# Fitting antibody loops to a PqqD family protein

The site on this bacterial PqqD family protein mixes hydrophobic helix side chains with charged residues and polar loops. An antibody Fv has to cover the greasy parts without leaving buried charges or backbone groups short of partners.

Target sequence: MKFKSSFELRDVCGEHVLLATGIENINFSSLINLNETAADIYKNFVEKEFELSDVVDFVEKNYEGADHAKIVEDITALFEKFRESGVVES

Starting Fv: VH: EVQLVQSGPEVKKPGASIKVSCRASGYTSTSIAITWVRQAPGQGLEWMGWINPNSGNTNSAQKFQGRVTMTTDTSTSTAYMEVRSLRSDDTAVYYCARYVLDEEKNELKLYWGQGTLVTVSS VL: DIVMTQSPLSLPVTLGQPASISCRSSRGFPYGDDYNVVNWFQQRPGQSPRRLIHNTKYRDSGVPDRFSGSGSRTDFTLKISRVEAEDVGVYYCMQDEFGVFTFGQGTKVEIK

Computed backbone of the complex, before any changes:
């Protein structure tokens, strides 16, 4: 899977804001607030082709305190939201 | 100076519809959605939905699907929200809200309209 | 899906004293070990809501520094270090998830 190029992530006074920049942003409001972890995922995987397992591996390597099953559940839910919002190609 | 100015209060009978307007002024050009939130008397804030002014796409809370229509008119910088088949429990103050990115100050601000009281009574 | 639960729902305070409002999310943040991003709003009597705090701890421009936010995972707090008469109103926590606003029930702050 791959993030669409019609979005731009901006850091605005402590907010991580994903802005729709193209005409193809028809499926969502043109502004998405991301938390710190979701913003880090976007930054690391933007312009790459990846699988959900690559995201799980990234989170496990760079974040502490949650077990594998919880991370898989959380990342799955995040990418369902991204897909529904038209942020991810599929 | 961004302002969101809403239409005035209205009294409606059950079964009627209401269309609330929200006009933006001082707005810089972005494709950020207009969000609608309501507040029943003495109650909390309840999200109703949003509309993207460029695409016309909407998303609404499940309880309002089928009854709420959101539209925009770009020539007047005005968003509209219509609730059909009004019930007494639709009595509320209806707000529009919008994020505005101030590029000069690099700030994201959330602006609210003044609210529109809609009273549904027989 | 997410329910934001505030406590207390009513908070009588003495002028010049601190006040603290809690907000709990029904779900741990689904995006890793860090936490939900919570906003705080003030609604003075007869007025529209106004955002005070975004992203858990950052004050919006023009918000007095007596307001502060903190928290992690499911538990969040708004503090007013010294309550002033103008702080009377209802305070809401809120999470913005992909354009969907989920509000807490509100906490009514009033001077006793």
């Amino acid at each position: 899977m791959k993030f669409k190029s019609s979005f731009e992530l901006r850091d605005v006074c402590g907010e991580h804001v994903l802005l729709a920049t193209g005409i193809e942003n028809i499926n969502f409001s043109s502004l998405i607030n991301l938390n710190e972890t979701a913003a880090d995922i976007y930054k690391n995987f933007v312009e790459k082709e990846f699988e959900l397992s690559d995201v799980v591996d990234f989170v496990e390597k760079n974040y502490e305190g949650a077990d594998h099953a919880k991370i898989v559940e959380d990342i799955t839910a995040l990418f369902e939201k991204f897909r529904e919002s038209g942020v991810v190609e599929s | 100076e961004v302002q969101l100015v809403q239409s005035g209060p209205e009294v409606k009978k059950p079964g009627a519809s209401i269309k609330v307007s929200c006009r933006a002024s001082g707005y810089t050009s972005t494709s950020i959605a207009i969000t609608w939130v309501r507040q029943a008397p003495g109650q909390g804030l309840e999200w109703m939905g949003w509309i993207n002014p460029n695409s016309g796409n909407t998303n609404s809370a499940q309880k309002f699907q089928g009854r709420v229509t959101m539209t925009t008119d770009t020539s007047t910088s005005t968003a509209y929200m219509e609730v059909r088949s009004l019930r007494s429990d639709d009595t509320a103050v209806y707000y529009c809200a919008r994020y505005v990115l101030d590029e000069e100050k690099n700030e994201l601000k959330l602006y609210w309209g003044q609210g529109t009281l809609v009273t549904v009574s027989s | 899906d997410i329910v934001m639960t505030q406590s207390p729902l009513s908070l009588p305070v003495t002028l010049g004293q601190p006040a603290s409002i809690s907000c709990r999310s029904s779900r741990g943040f689904p995006y890793g070990d860090d936490y939900n991003v919570v906003n705080w709003f003030q609604q003075r009597p007869g007025q529209s809501p106004r955002r005070l705090i975004h992203n858990t701890k950052y004050r919006d421009s023009g918000v007095p520094d007596r307001f502060s936010g903190s928290g992690s995972r499911t538990d969040f707090t708004l503090k007013i270090s010294r309550v002033e008469a103008e702080d009377v109103g209802v305070y809401y926590c809120m999470q913005d998830e992909f354009g969907v606003f989920t509000f807490g029930q509100g906490t009514k702050v009033e001077i006793k």

Numbering runs sequentially along each chain, not by an antibody scheme. All structures and changes in binding described here were predicted, and none was measured. Each variant was made from, and compared with, the best design so far, called the working design.

## Heavy-chain I32→V, light-chain F29→L/Y31→L

These replacements left predicted binding about the same. Light-chain Y31 had rested on target N35 and L78, whereas leucine reached V59, I71 and I75 and made backbone hydrogen bonds with T37 and D74. However, light-chain position 29 lost target N35, and heavy-chain position 32 lost its hydrogen bond to target S30. The changes may have cancelled, and none was kept.

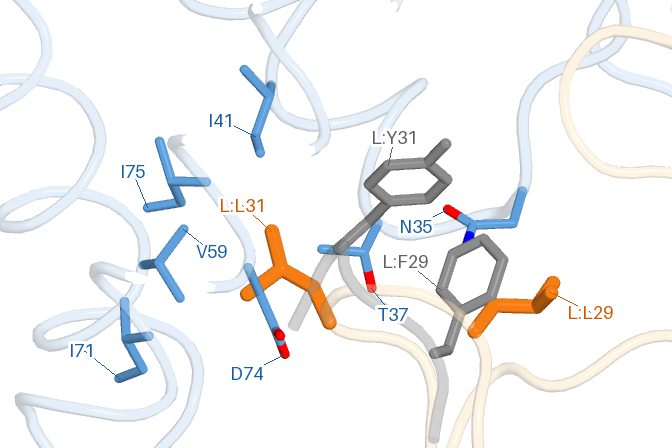
Light-chain Y31→L and F29→L near target N35, V59, I71 and D74, with old side chains gray, new ones orange and target residues blue. Only one of the repeated predictions is pictured each time, with dashes for its possible hydrogen bonds; only those that persist from model to model count as bonds in the text.

## Light-chain F29→R/P30→L/Y31→F

This variant scored above the starting Fv and became the working design. Light-chain F31 moved to target T37, V59, Y63, A66 and I71, a largely hydrophobic patch that plausibly suits a ring without a hydroxyl. Light-chain L30 packed against target T37 and D74, with a backbone hydrogen bond to D74, where proline had made only glancing contact. Light-chain R29 gave up target N35 and contributed little contact. Credit belongs to the set.

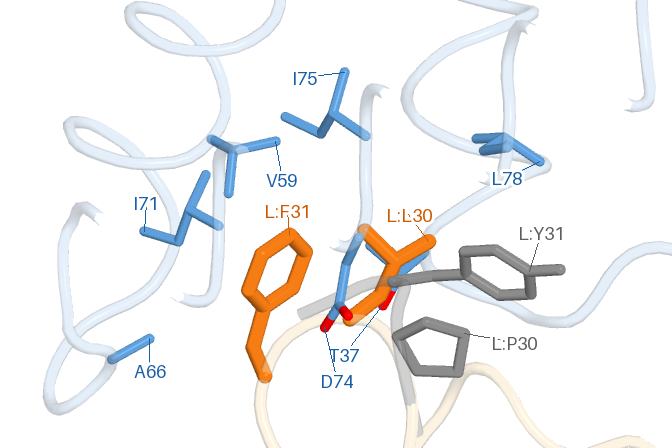
Light-chain Y31→F and P30→L near target T37, V59, A66 and D74, with the old binder laid onto the new pose.

## Light-chain Y35→F

On its own, Y35→F made no appreciable difference to predicted binding and was not retained. Tyrosine had packed only against target N35. Phenylalanine added T37, A38 and L78 and a backbone hydrogen bond to N35, so broader contact did not guarantee a gain.

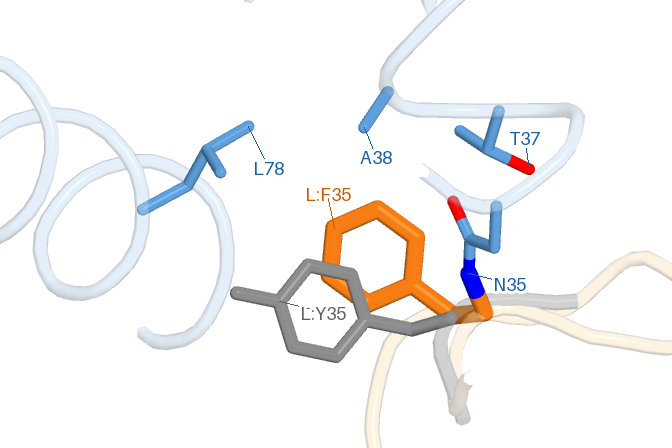
Light-chain Y35→F beside target N35, T37, A38 and L78.

## Heavy-chain N57→E, light-chain R29→Y/L30→E

A large predicted loss followed, and the variant was dropped. Heavy-chain N57 had touched target N27, while light-chain R29 and L30 lay by target D74. Removing a positive charge and adding a negative one there could be repulsive, but the variant could not be placed reliably enough to check this.

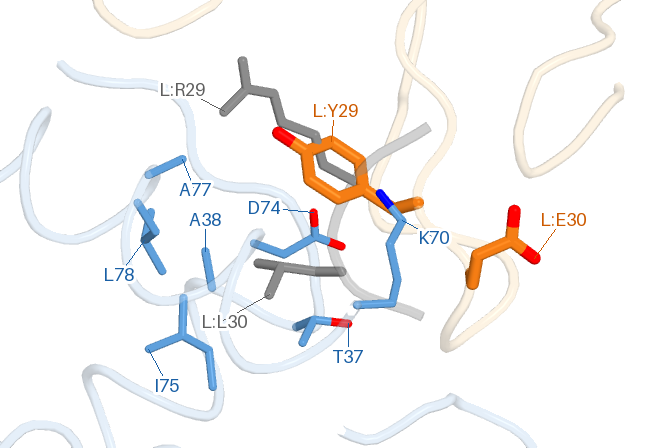
Light-chain L30→E and R29→Y near target T37, K70 and D74, with the variant laid onto the earlier design's pose.

## Heavy-chain N54→S, light-chain D34→N/H54→W

This combination scored far below the working design, with no trustworthy binding geometry. Heavy-chain N54 had touched target N25. Neutralizing light-chain D34 might have eased repulsion from target E36, but light-chain H54 had hydrogen-bonded to the target C13 backbone and packed against E15, an arrangement that bulkier tryptophan may have disrupted.

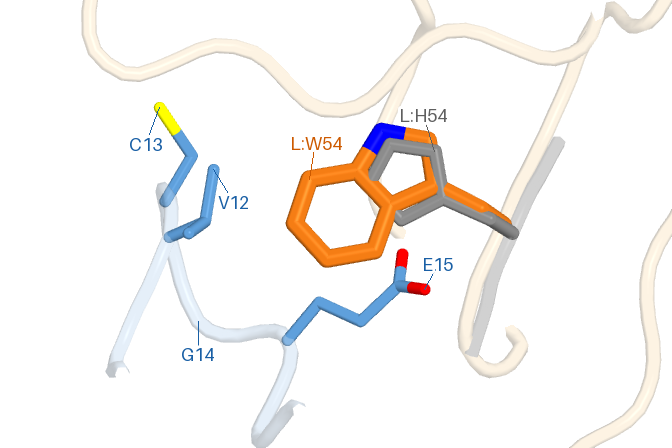
Light-chain H54→W beside target C13, G14 and E15.

## Light-chain R29→F/N36→Y/D96→N

The resulting Fv was expected to be a much weaker binder, and its placement was uncertain. Of the original light-chain residues, R29 had only grazed the target and N36 had no consistent contact, but D96 hydrogen-bonded to target N33. Exchanging that carboxylate for an amide was a possible cause, though it was not tested alone.

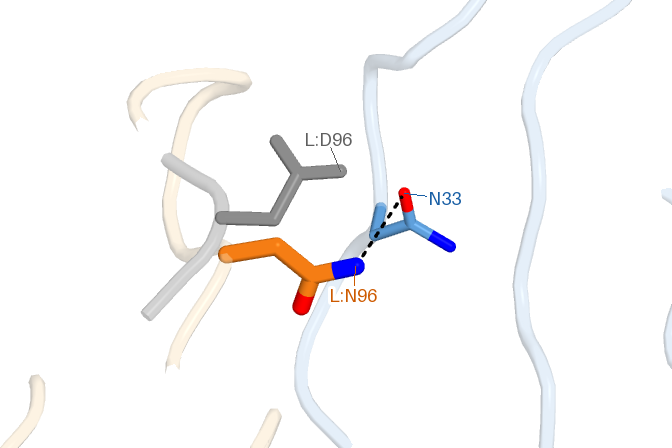
Light-chain D96→N beside target N33.

## Heavy-chain N52→H/L101→T, light-chain Y58→V

Predicted binding fell sharply, leaving no dependable model of the complex. Heavy-chain N52 had hydrogen-bonded to the backbone of target I26 and F28, which histidine may have been unable to match. Heavy-chain L101 and light-chain Y58 had covered target V12 and G14 respectively, and smaller, branched side chains might have fallen short.

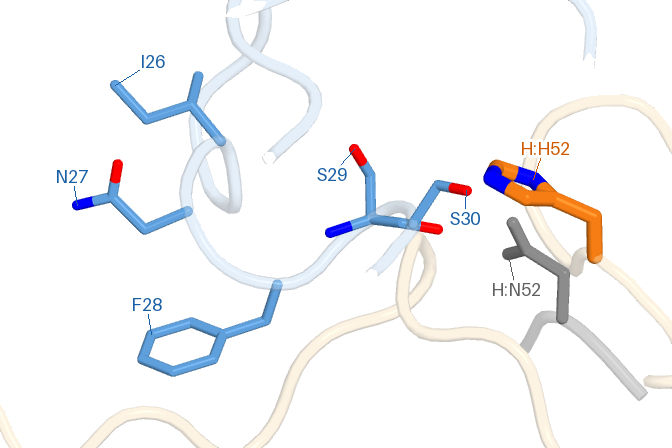
Heavy-chain N52→H beside target I26, F28 and S30.

## Heavy-chain I32→L, light-chain Y35→F/N36→Y

Together these gave a predicted gain and were carried forward. Heavy-chain L32 added target S30 to its L31 contact, and neighboring A33 gained a backbone hydrogen bond to that serine. Light-chain F35 shifted from target N35 onto T37, D74, I75 and L78, while light-chain Y36 only brushed the target. Since Y35→F alone had been neutral, the gain apparently needed at least one of its companions.

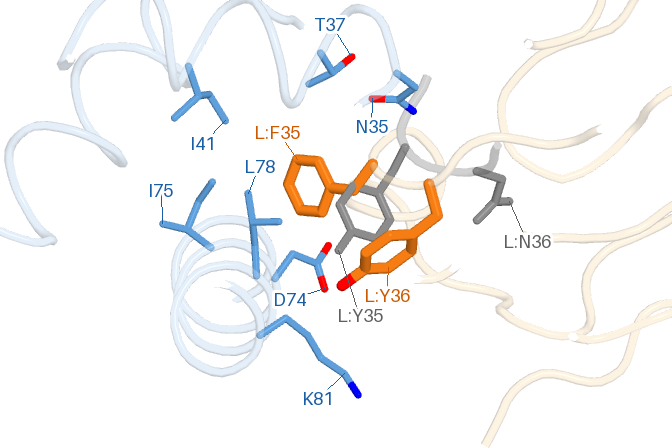
Light-chain Y35→F and N36→Y near target T37, I75, L78 and K81.

## Heavy-chain W50→I/L108→P, light-chain F31→M

The variant scored far below the new working design. Heavy-chain I50 kept target F28 but lost S29, and heavy-chain P108 kept target E15 but lost L31. Light-chain M31 touched target A66, I71 and D74, giving up the ring's contacts with T37, V59, Y63 and I75. Thinner packing across the interface probably contributed.

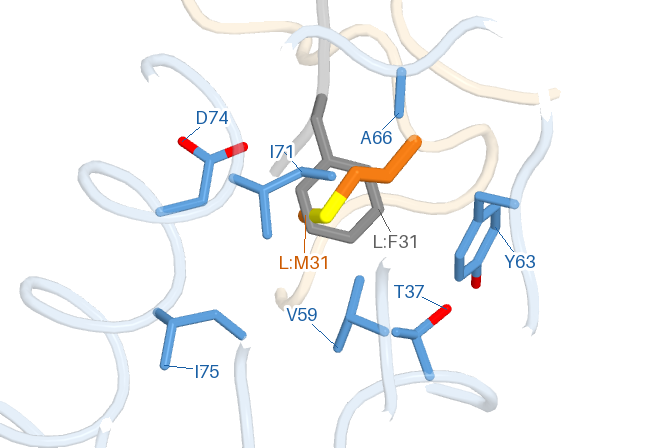
Light-chain F31→M near target V59, Y63, A66 and I71.

## Heavy-chain L32→V/A33→K/L108→H

These replacements produced a large predicted loss. Heavy-chain H108 made hydrogen bonds to target E15 and N33 but no longer covered L31. Heavy-chain V32 and K33 lost their hold on target S30 and L31, and heavy-chain W50 and N52 both lost F28. Lysine may have been too long for a position where alanine had sat close against the target loop.

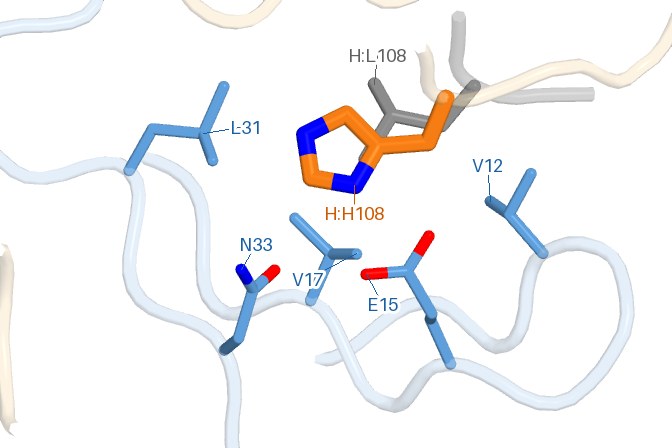
Heavy-chain L108→H near target E15, V17, L31 and N33.

## Heavy-chain N57→G

This single replacement brought a large predicted gain, and the variant became the working design. Asparagine had packed against target I26 and hydrogen-bonded to its backbone, whereas glycine hardly touched it. Elsewhere, heavy-chain N52 gained contact with target S30, and light-chain F98 formed a backbone hydrogen bond with target S29. The local contacts did not explain the gain, but glycine's small size or backbone freedom may have let the loops settle together better.

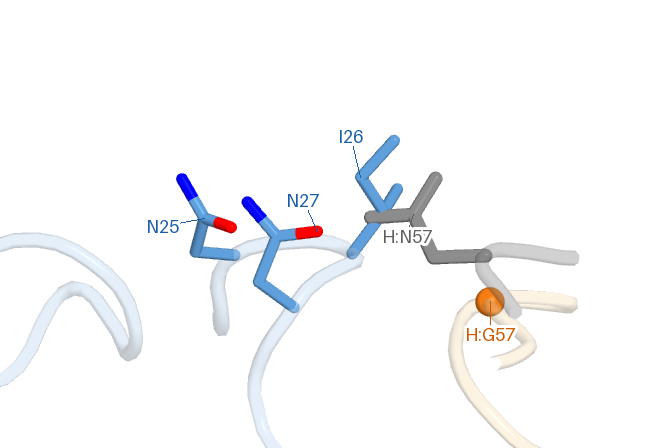
Heavy-chain N57→G beside target N25, I26 and N27.

## Heavy-chain L32→I, light-chain F35→Y/Y36→W

Against the updated working design, this set was a large predicted loss. Heavy-chain I32 loosened its contact with target S30 and L31, although its neighbors gained backbone hydrogen bonds. Light-chain Y35 hydrogen-bonded backbone to backbone with target N35 but lost T37 and I75, and light-chain W36 remained peripheral. The new hydrogen bonds seemingly did not make up for the lost packing.

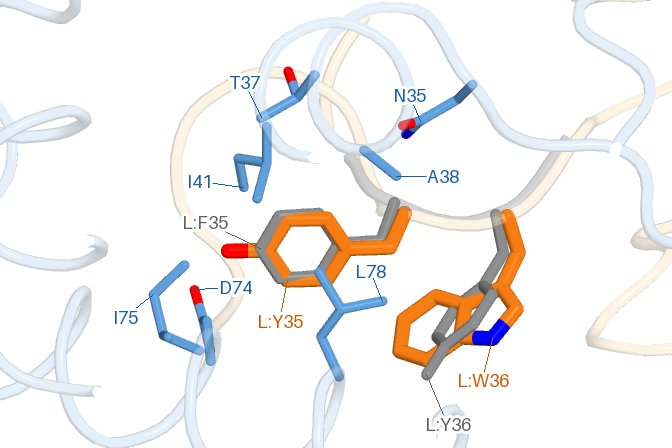
Light-chain F35→Y and Y36→W near target N35, T37, I75 and L78.

## Heavy-chain S29→L/L32→I, light-chain Y58→N

A much weaker binder was predicted for this combination. Heavy-chain position 29 had no consistent contact before or after. Heavy-chain I32 again only skimmed the target loop that leucine had packed against, and light-chain N58 lacked the ring that had covered target G14. Either packing change could have mattered.

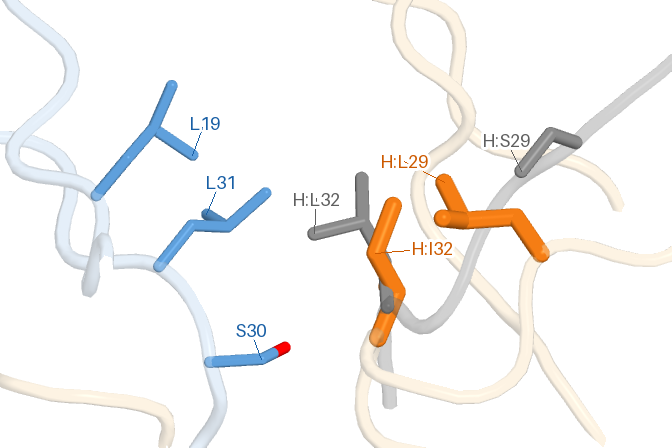
Heavy-chain L32→I and S29→L near target L19, S30 and L31.

## Heavy-chain N52→H, light-chain D33→H/F98→M

The variant scored far below the working design. Heavy-chain H52 packed against target F28 and S29 but lost asparagine's hydrogen bonds to E24 and the F28 backbone. Light-chain M98 retained target I32, K81 and F82 while losing L34 and the backbone hydrogen bond to S29. Light-chain position 33 stayed at the rim, making the other two replacements likelier causes.

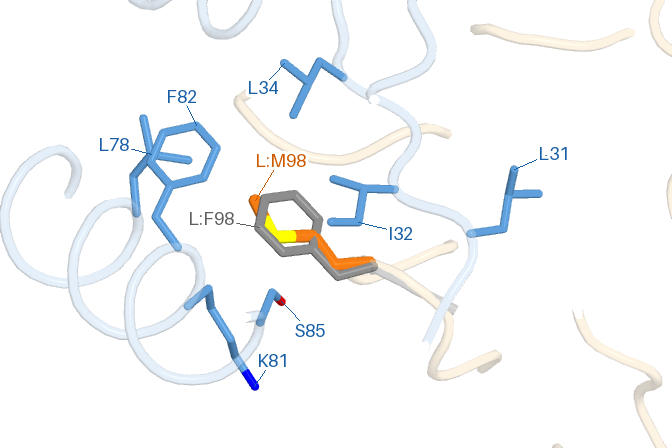
Light-chain F98→M near target I32, L34, K81 and F82.

## Light-chain R29→M/D34→H/F35→D

The prediction here was a large loss. Light-chain D35 hydrogen-bonded to target T37 but abandoned the ring's packing against A38, D74, I75 and L78, and a carboxylate probably suited this hydrophobic and acidic surface poorly. Light-chain H34 lost the backbone hydrogen bond to target N35, and light-chain M29, like arginine, made only marginal contact.

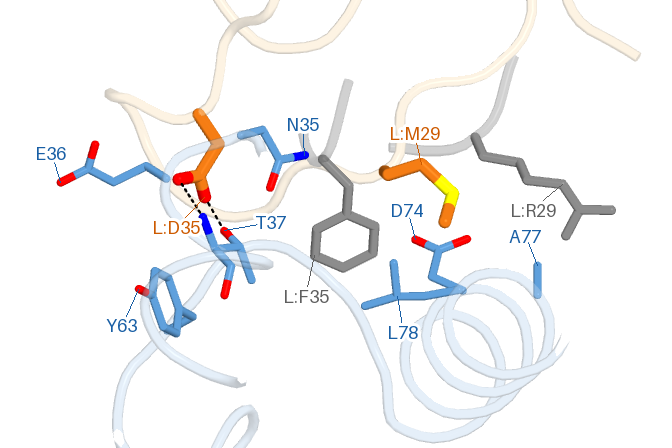
Light-chain F35→D and R29→M near target N35, T37, D74 and L78, with the old binder laid onto the new pose.

## Heavy-chain S55→G/N106→H, light-chain L30→F

This Fv was expected to bind much more weakly. Light-chain F30 packed against target Y63, G65 and A66, more extensively than leucine had, but neighboring F31 lost Y63, suggesting competition between the rings. Heavy-chain G55 and H106 largely gave up their predecessors' contacts with target I26 and V12, respectively.

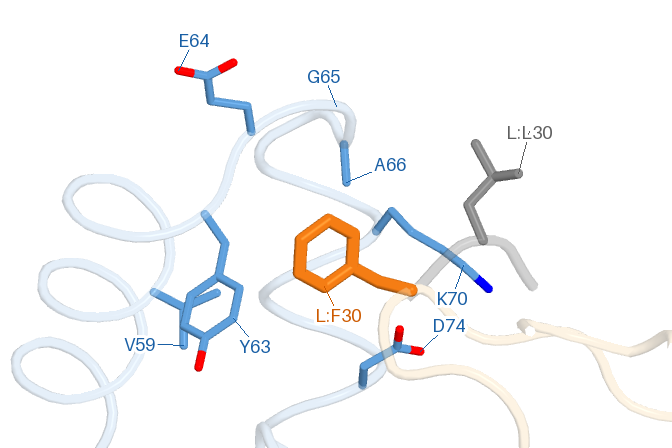
Light-chain L30→F near target Y63, G65, A66 and D74.

## What the target wants from a binder

The best design carried heavy-chain I32→L/N57→G and light-chain F29→R/P30→L/Y31→F/Y35→F/N36→Y. It scored far above the starting Fv, with a confidently modelled interface.

Final Fv: VH: EVQLVQSGPEVKKPGASIKVSCRASGYTSTSLAITWVRQAPGQGLEWMGWINPNSGGTNSAQKFQGRVTMTTDTSTSTAYMEVRSLRSDDTAVYYCARYVLDEEKNELKLYWGQGTLVTVSS VL: DIVMTQSPLSLPVTLGQPASISCRSSRGRLFGDDFYVVNWFQQRPGQSPRRLIHNTKYRDSGVPDRFSGSGSRTDFTLKISRVEAEDVGVYYCMQDEFGVFTFGQGTKVEIK

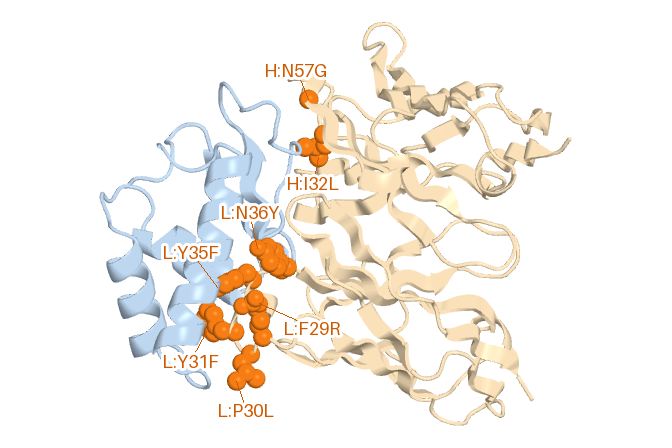
The final complex, with the target pale blue, the binder pale orange and side chains that differ from the start as orange spheres.

The predictions favored phenylalanines on the target's hydrophobic patches: light-chain F31 against V59, Y63 and A66, F35 against A38, I75 and L78, and F98 against I32, L34 and F82. Along the target loop from E24 to L31, they favored leucine at heavy-chain 32, a small residue at 33, a broad ring at 50, a hydrogen-bonding amide at 52 and glycine at 57. Only that glycine was shown to give a predicted gain by itself.

Heavy-chain L101 and L108 covered target V12 and L31, and light-chain Y58 covered target G14. Light-chain H54 and D96 hydrogen-bonded to the target C13 backbone and N33, respectively. Salt bridges joined heavy-chain E103 to target R10, light-chain R51 to target E15, and light-chain E97 to target K81.

With the caveat that every loss involved several replacements, the predictions argued against new acidic side chains near target D74, bulkier residues at heavy-chain 33 and 52, and trading close hydrophobic packing for extra hydrogen bonds.